# Side-chain swaps in a minibinder against a lipocalin-like protein

The target is a lipocalin-like domain-containing protein from *Chondrinema litorale*, possibly a single domain of it. The site spans several β-strands and nearby loops.

Target sequence: MIQLAKEKIGTRILGSWKLVNWVYETEAGEIVDFYGKDPHGLLVFLDSGYMSVHVYKNNRTKFNDLALNSGSIEEKANSFSTFTAYYGIYEEVRPGVFETAVEGALIPDWLGTTQIRYAELKDDILVLSTPPTPTSEGLRTFRLTWEKVDRG

Starting binder, 64 residues: QSSADSKFTDEEYRRHFKQQAKLLMKKTGNPELLKEFEKVLKSGGLKEETRKELKELVKEVYSQ

In silico complex, binder last:
């Protein structure tokens, strides 16, 4: 019996996921940690149709101030460049392919864009990858690995 | 064995590529950007006609 089509991930995507790593692959096939070792993040897919995600580097420099809008220009820039976040309405447009219409994001240019990801789900591990993407630093394919959070 | 199970269709890649290319070219105005886009088109596993279409789009965007 030949398996002719992939099945949608569907409701198995729902829930909370904790970041395991965030890498990109160079044209030479080298795997590079994008936010260094031991990055952090939470990804949530809701039955309302919303998703939300934030990821950040380990050991970020603190401002030593809890106030909103604190920090020097340098502290703010470092904080901004070590954190990524967005949310929007997601849809599995075909088996394993998810699109998010971005409603809000840390990087303003992401607003109103569509972020496309290929999802591979095996057991409690979800891998989300981008298409090969031209950047000012070259061609990069990003991959984020997520682990399901127990609800117990 | 692998066959027609690429992660993204040509249309999905086309939308992604156009979104990136328009922003990068508008921001930089850098003629070297065309070379990067052509490299991506070669390495992206795209059908011949889709690759040609995206090359023409890049030329149009760059010429503005």
């Amino acid at each position: 019996m030949i398996q002719l089509a992939k099945e949608k991930i569907g409701t198995r995507i729902l829930g909370s996921w904790k970041l395991v790593n965030w890498v990109y692959e160079t044209e030479a096939g080298e795997i590079v940690d994008f936010y260094g070792k031991d990055p952090h993040g939470l990804l949530v897919f809701l039955d309302s149709g919303y998703m939300s995600v934030h990821v950040y580097k380990n050991n970020r420099t603190k401002f030593n101030d809890l106030a909103l809008n604190s920090g020097s220009i340098e502290e703010k820039a470092n904080s901004f460049s070590t954190f990524t976040a967005y949310y929007g309405i997601y849809e599995e447009v075909r088996p394993g392919v998810f699109e998010t219409a971005v409603e809000g994001a840390l990087i303003p240019d992401w607003l109103g864009t569509t972020q496309i990801r290929y999802a591979e789900l095996k057991d409690d591990i979800l891998v989300l990858s981008t298409p090969p993407t031209p950047t000012s630093e070259g061609l990069r394919t990003f991959r984020l690995t997520w682990e399901k959070v127990d609800r117990g | 064995q692998s066959s027609a199970d690429s992660k993204f269709t040509d249309e999905e890649y086309r939308r992604h590529f156009k979104q990136q290319a328009k922003l990068l070219m508008k921001k930089t105005g850098n003629p070297e950007l065309l070379k990067e886009f052509e490299k991506v088109l070669k390495s992206g596993g795209l059908k011949e006609e889709t690759r040609k279409e995206l090359k023409e789009l890049v030329k149009e965007v760059y010429s503005q």

The binder has an N-terminal loop and three helices. All structures are computed, and each verdict on binding is a prediction from the modelled interface, not a measurement. Every round swaps binder residues in the working design, the best so far, and is compared with it.

## Round 1: Arg15→Trp

Arg15, in helix 1, forms a salt bridge with target Glu99. With tryptophan there, predicted binding is weaker and the binder cannot be placed reliably. Losing the charge pair is the likely cause, and Arg15 stays.

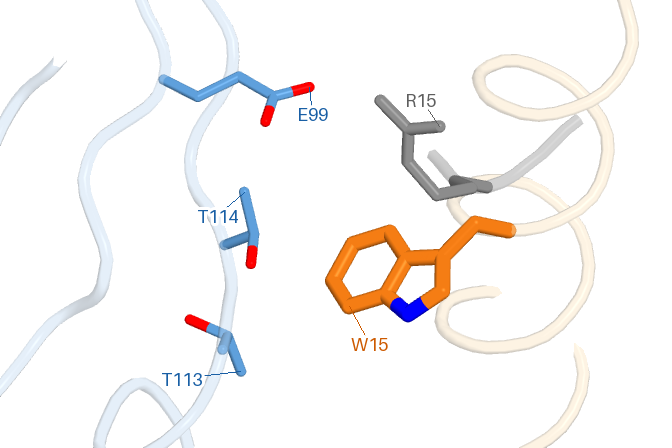
Arg15→Trp overlaid on the earlier pose near Glu99, Thr113 and Thr114, with the old side chain gray, the new one orange and target residues blue. These views use one predicted model apiece and draw its polar contacts as dashes; the text follows the consensus of the predictions, so the two can differ.

## Round 2: Lys35→Glu, Glu36→Tyr

In helix 2, Lys35 has no lasting target contact and Glu36 grazes target Gly138. The pair is expected to hurt and is dropped. The binder's position becomes uncertain, so contacts cannot explain the result.

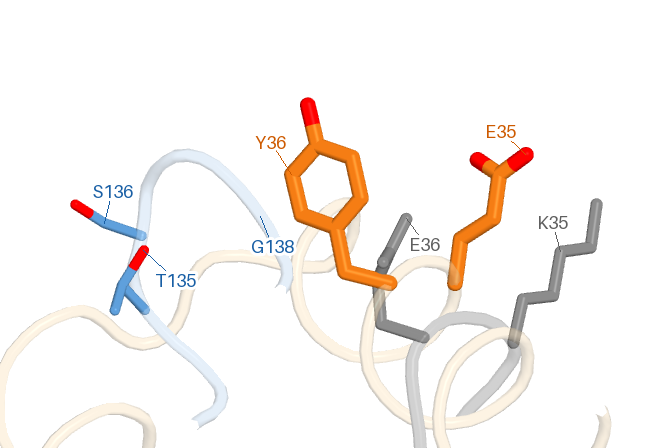
Lys35→Glu and Glu36→Tyr beside target Thr135, Ser136 and Gly138.

## Round 3: His16→Phe, Val40→Ala

His16 in helix 1 rests on target Pro131, while Val40 in helix 2 brushes target Pro132 and Leu139. The modelled interface improves, and both swaps are kept. Phe16 reaches target Ile116, Pro131 and Thr133, and Ala40 settles against Leu139. Binder Phe17, Leu24 and Phe37 also gain contacts. A nonpolar ring plausibly suits this patch, and alanine may let helix 2 sit closer, though their contributions cannot be separated.

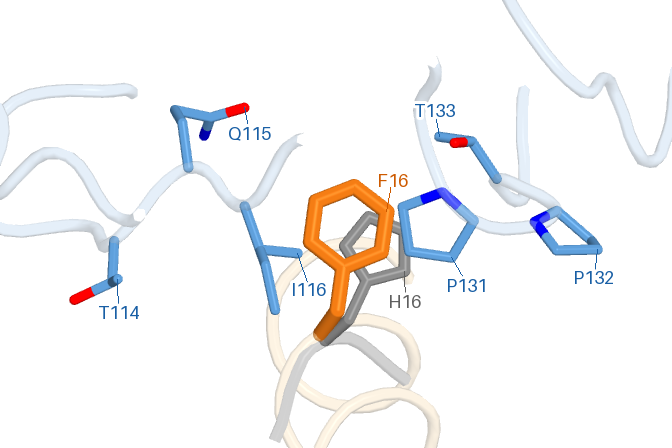
His16→Phe among target Ile116, Pro131, Pro132 and Thr133.

## Round 4: Asp5→Trp, Lys7→Trp, Phe8→Trp, Phe37→His

In the N-terminal loop, Asp5 has no stable partner. Lys7 lies against target Tyr118, pairs with Glu120 and hydrogen-bonds to Ser129 and, through its backbone, Arg94. Phe8 nestles among target Ile116, Arg117, Tyr118, Thr130 and Pro131. In helix 2, Phe37 covers target Pro134, Gly138 and Leu139.

Predicted binding is far weaker, with no dependable arrangement, and the set is discarded. Crowding in the loop or lost nonpolar packing could be responsible.

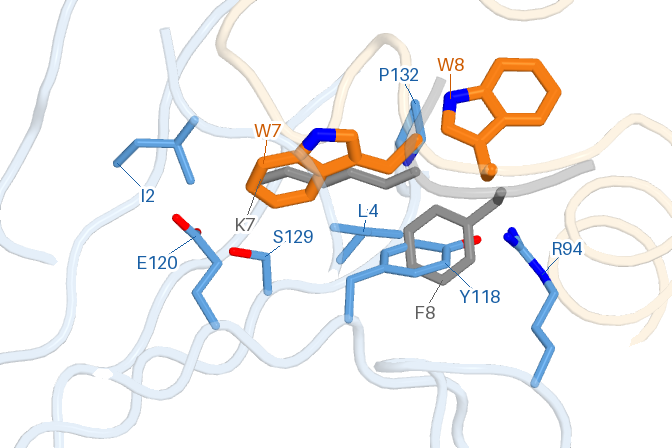
Lys7→Trp and Phe8→Trp near target Arg94, Tyr118, Glu120 and Ser129.

## Round 5: Lys39→Arg

Lys39 in helix 2 leans on target Glu27. Arginine is predicted to diminish binding sharply and is not adopted. The complex is poorly defined, and nothing in the contacts explains why a swap that preserves charge costs so much here.

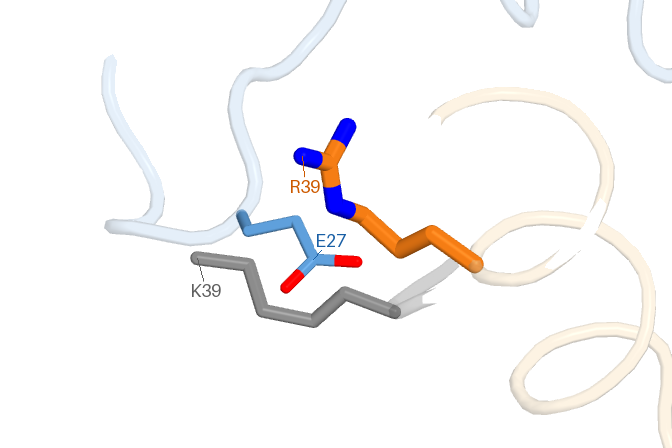
Lys39→Arg next to target Glu27.

## Round 6: Phe17→Tyr

Phe17 in helix 1 contacts target Pro134 and Leu139. Predicted binding is stronger with tyrosine, which joins the working design. Tyr17 hydrogen-bonds to the backbone of target Pro132, and binder Leu33 gains contacts while Tyr13 and Gln20 lose some. The added hydroxyl probably helps by satisfying a backbone carbonyl in this proline-rich stretch.

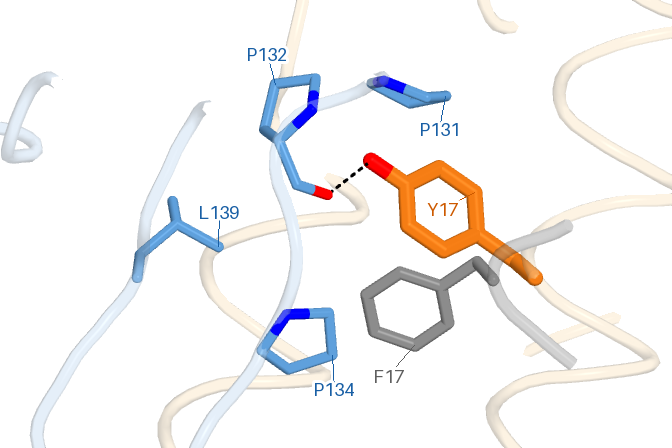
Phe17→Tyr beside target Pro131, Pro132, Pro134 and Leu139.

## Round 7: Glu36→Val, Ala40→Leu

Glu36 now touches target Pro134 and Gly138 and hydrogen-bonds to the Leu139 backbone, but sits near the like-charged Glu27. Ala40 lightly contacts target Pro132, Pro134 and Leu139. The modelled interface deteriorates, so neither swap stays. Both new side chains meet Leu139, and Val36 retains the Pro134 and Gly138 contacts. The lost hydrogen bond or added bulk at position 40 may outweigh relief from repulsion.

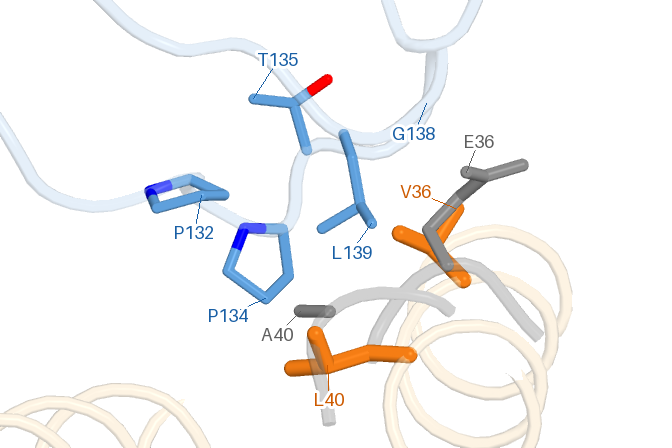
Glu36→Val and Ala40→Leu near target Pro134, Gly138 and Leu139.

## Round 8: Glu12→Ile, Gln19→Ser, Glu36→Val, Lys39→Asn

In helix 1, Glu12 pairs with target Arg94 and touches Ile116, while Gln19 lies against target Thr113 and Thr114, hydrogen-bonding to the latter's backbone. Glu36 bonds to the target Leu139 backbone, and Lys39 pairs with target Glu27. These swaps are expected to hurt badly and are rejected. No trustworthy complex emerges, plausibly because so many polar links go at once.

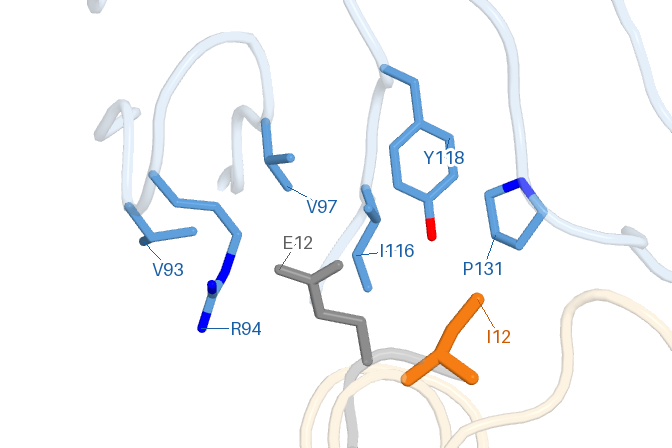
Glu12→Ile near target Arg94, Val97 and Ile116.

## Round 9: Ser3→Pro, Phe16→Leu

Ser3 in the N-terminal loop has no regular partner, whereas Phe16 sits on target Ile116, Pro131 and Thr133. Predicted binding becomes much weaker, the docking is unresolved, and the working design stands. Leucine may fill the patch less well than a flat ring, although proline could also distort the loop.

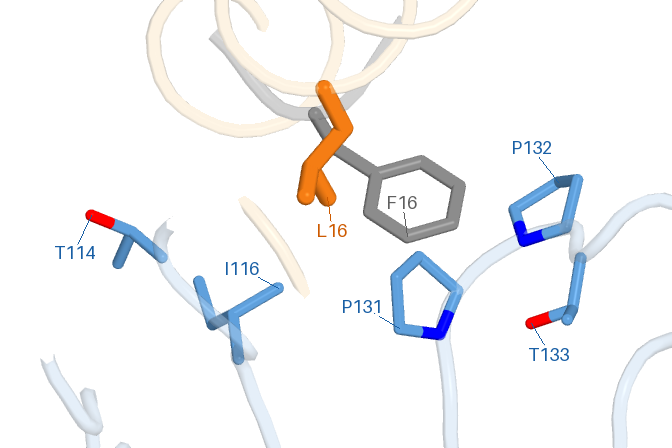
Phe16→Leu among target Ile116, Pro131 and Thr133.

## Round 10: Tyr17→Phe, Gln19→Met, Glu32→Asn, Ser43→Gly

Tyr17 and Gln19 hydrogen-bond to the target backbone at Pro132 and Thr114. In helix 2, Glu32 and Ser43 skim target Ser136 and Pro132, respectively. The modelled interface deteriorates severely, leaving no reliable placement, and the swaps are dropped. Removing both hydrogen bonds may contribute, consistent with round 6.

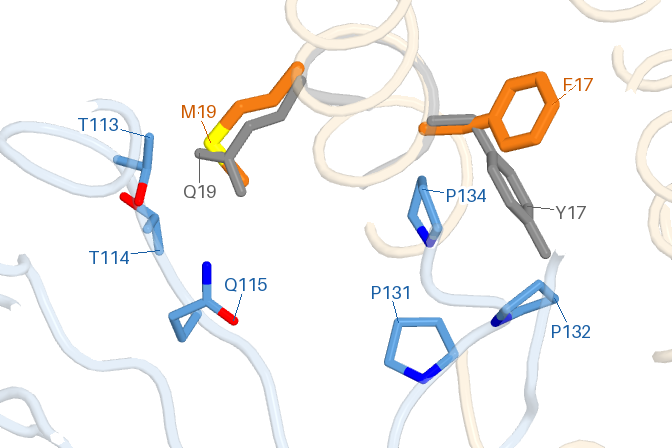
Tyr17→Phe and Gln19→Met near target Thr113, Thr114, Pro132 and Pro134.

## Round 11: Glu36→Phe, Lys39→Val

Glu36 contacts target Pro134, Gly138 and the Leu139 backbone, and Lys39 forms a salt bridge with target Glu27. The combination is predicted to diminish binding and is set aside. Phe36 still covers Pro134 and Gly138, but Val39 only grazes Leu139. The ring apparently cannot make up for the lost salt bridge and hydrogen bond.

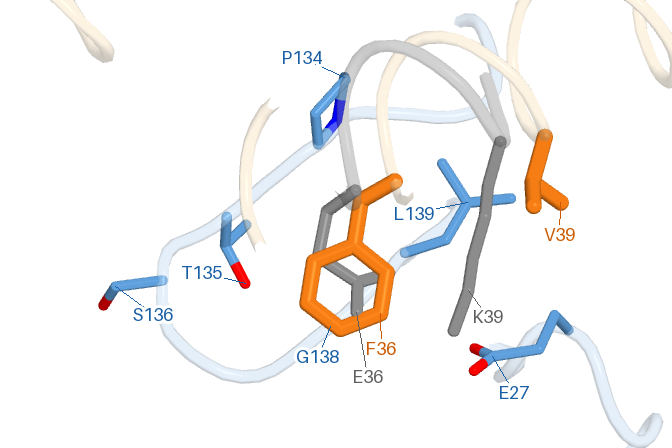
Glu36→Phe and Lys39→Val near target Glu27, Pro134, Gly138 and Leu139.

## Round 12: Gln19→Ile, Glu36→Leu

Gln19 and Glu36 hydrogen-bond to the target backbone at Thr114 and Leu139. With both replaced, predicted binding is far weaker, so the originals remain. The binder has no well-defined position, perhaps because neither hydrocarbon side chain can supply those bonds.

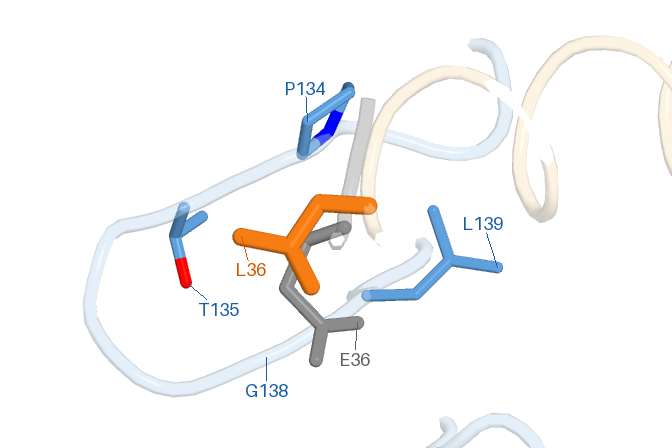
Glu36→Leu beside target Pro134, Thr135, Gly138 and Leu139.

## Round 13: Glu36→Tyr, Gly44→Val

Glu36 still lies along target Pro134, Gly138 and Leu139, near Glu27. Gly44, in the loop after helix 2, makes no persistent contact. This pair is predicted to boost binding and is carried forward.

Tyr36 spreads over target Pro134, Glu137 and Gly138, while Val44 and binder Asp5 reach target Pro132. Binder Ala40 firms up against Leu139, though Lys7 loses its salt bridge to target Glu120. Added packing and less repulsion may explain the gain, but Tyr36 also appeared in round 2 and cannot be credited alone.

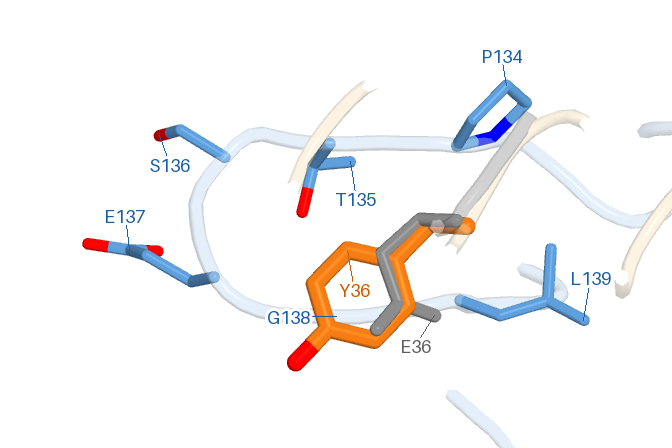
Glu36→Tyr along target Pro134, Glu137, Gly138 and Leu139.

## Round 14: Ser3→Phe, Lys39→Arg, Gly45→Asn, Leu57→Tyr

Lys39 pairs with target Glu27. Loop residues Ser3 and Gly45, and Leu57 in helix 3, have no sustained target contact. The swaps are expected to help, and all enter the working design.

Arg39 preserves the salt bridge, and the other three remain free of steady contacts. Binder Tyr17 gains target Pro134, and Gln20 gains Thr133 and a hydrogen bond to the Pro134 backbone. The benefit may be indirect, and given round 5, the effect of Arg39 appears to depend on context.

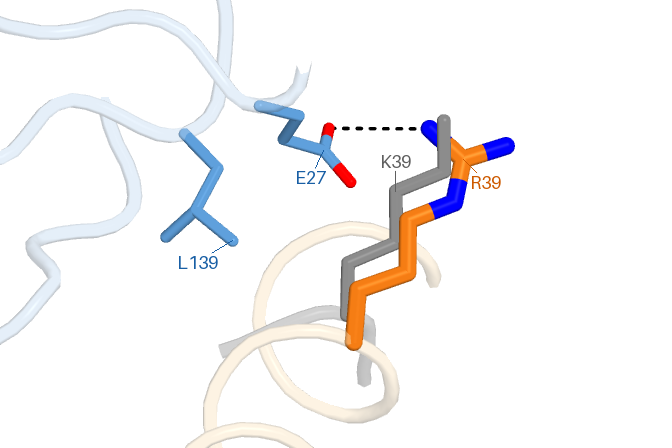
Lys39→Arg near target Glu27 and Leu139.

## Round 15: Tyr36→Asn, Ala40→Val

Tyr36 and Ala40 both contact target Pro134 and Leu139, and Tyr36 also covers Gly138. Predicted binding is weaker, and both swaps are discarded. Asn36 hydrogen-bonds to the target Thr135 backbone but gives up Pro134 and Leu139. Val40 adds target Pro132, while binder Phe8 and Phe16 each lose a contact. The new links probably fail to replace the ring's broad packing.

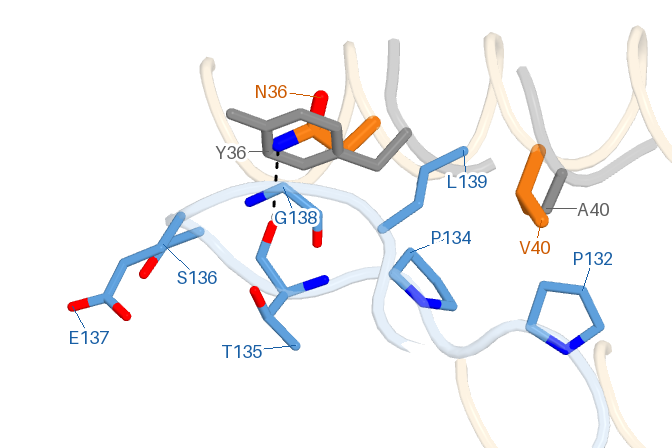
Tyr36→Asn and Ala40→Val near target Pro132, Pro134, Thr135 and Leu139.

## Round 16: Tyr13→Lys, Leu24→Lys

In helix 1, Tyr13 rests on target Pro131, and Leu24 on target Pro134 and Thr135. The modelled interface deteriorates, leaving the working design unchanged. The binder shifts, Lys13 finds no steady partner, and Lys24 trades its packing for a hydrogen bond to the Pro134 backbone. Flexible, charged side chains seem poorly suited to these prolines.

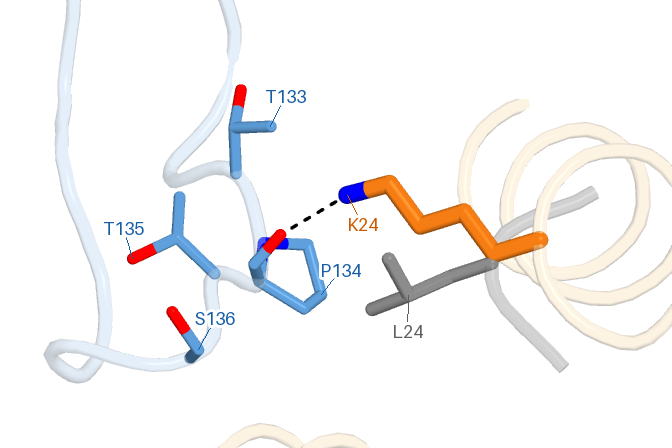
Leu24→Lys beside target Thr133, Pro134, Thr135 and Ser136.

## The final design

The best design comes from round 14 and carries the swaps of rounds 3, 6, 13 and 14. Its modelled interface is confident, and its predicted binding is far stronger than the starting binder's.

Final sequence: QSFADSKFTDEEYRRFYKQQAKLLMKKTGNPELLKYFERALKSVNLKEETRKELKEYVKEVYSQ

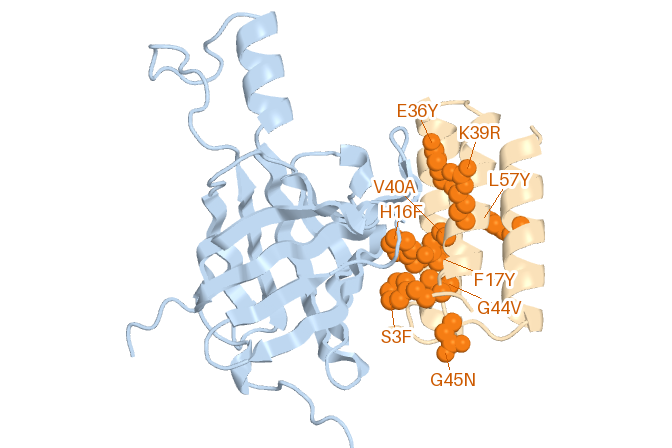
The final complex, with the target pale blue, the binder pale orange and side chains that differ from the start as orange spheres.

## What this target wants

The predictions favor nonpolar and aromatic cover over target Ile116 and the stretch from Pro131 to Leu139. Binder Phe8 and Phe16 meet Ile116 and Pro131, Tyr13 adds to Pro131, and Val44 meets Pro132. Leu24, Tyr36, Phe37 and a small Ala40 surround Pro134.

They also favor polar side chains that reach the target backbone: binder Tyr17 to Pro132, Gln19 to Thr114 and Gln20 to Pro134. Complementary charges complete the interface, with binder Glu12 facing target Arg94, Arg15 facing Glu99, and a basic residue at 39 facing Glu27.

Single swaps support Arg15 and Tyr17 most directly, while the other preferences rest on combined swaps or contacts alone. The predictions argue against trading these salt bridges for hydrophobic bulk, replacing Gln19, enlarging Ala40, loading the N-terminal loop with tryptophans or putting lysines against the target's prolines.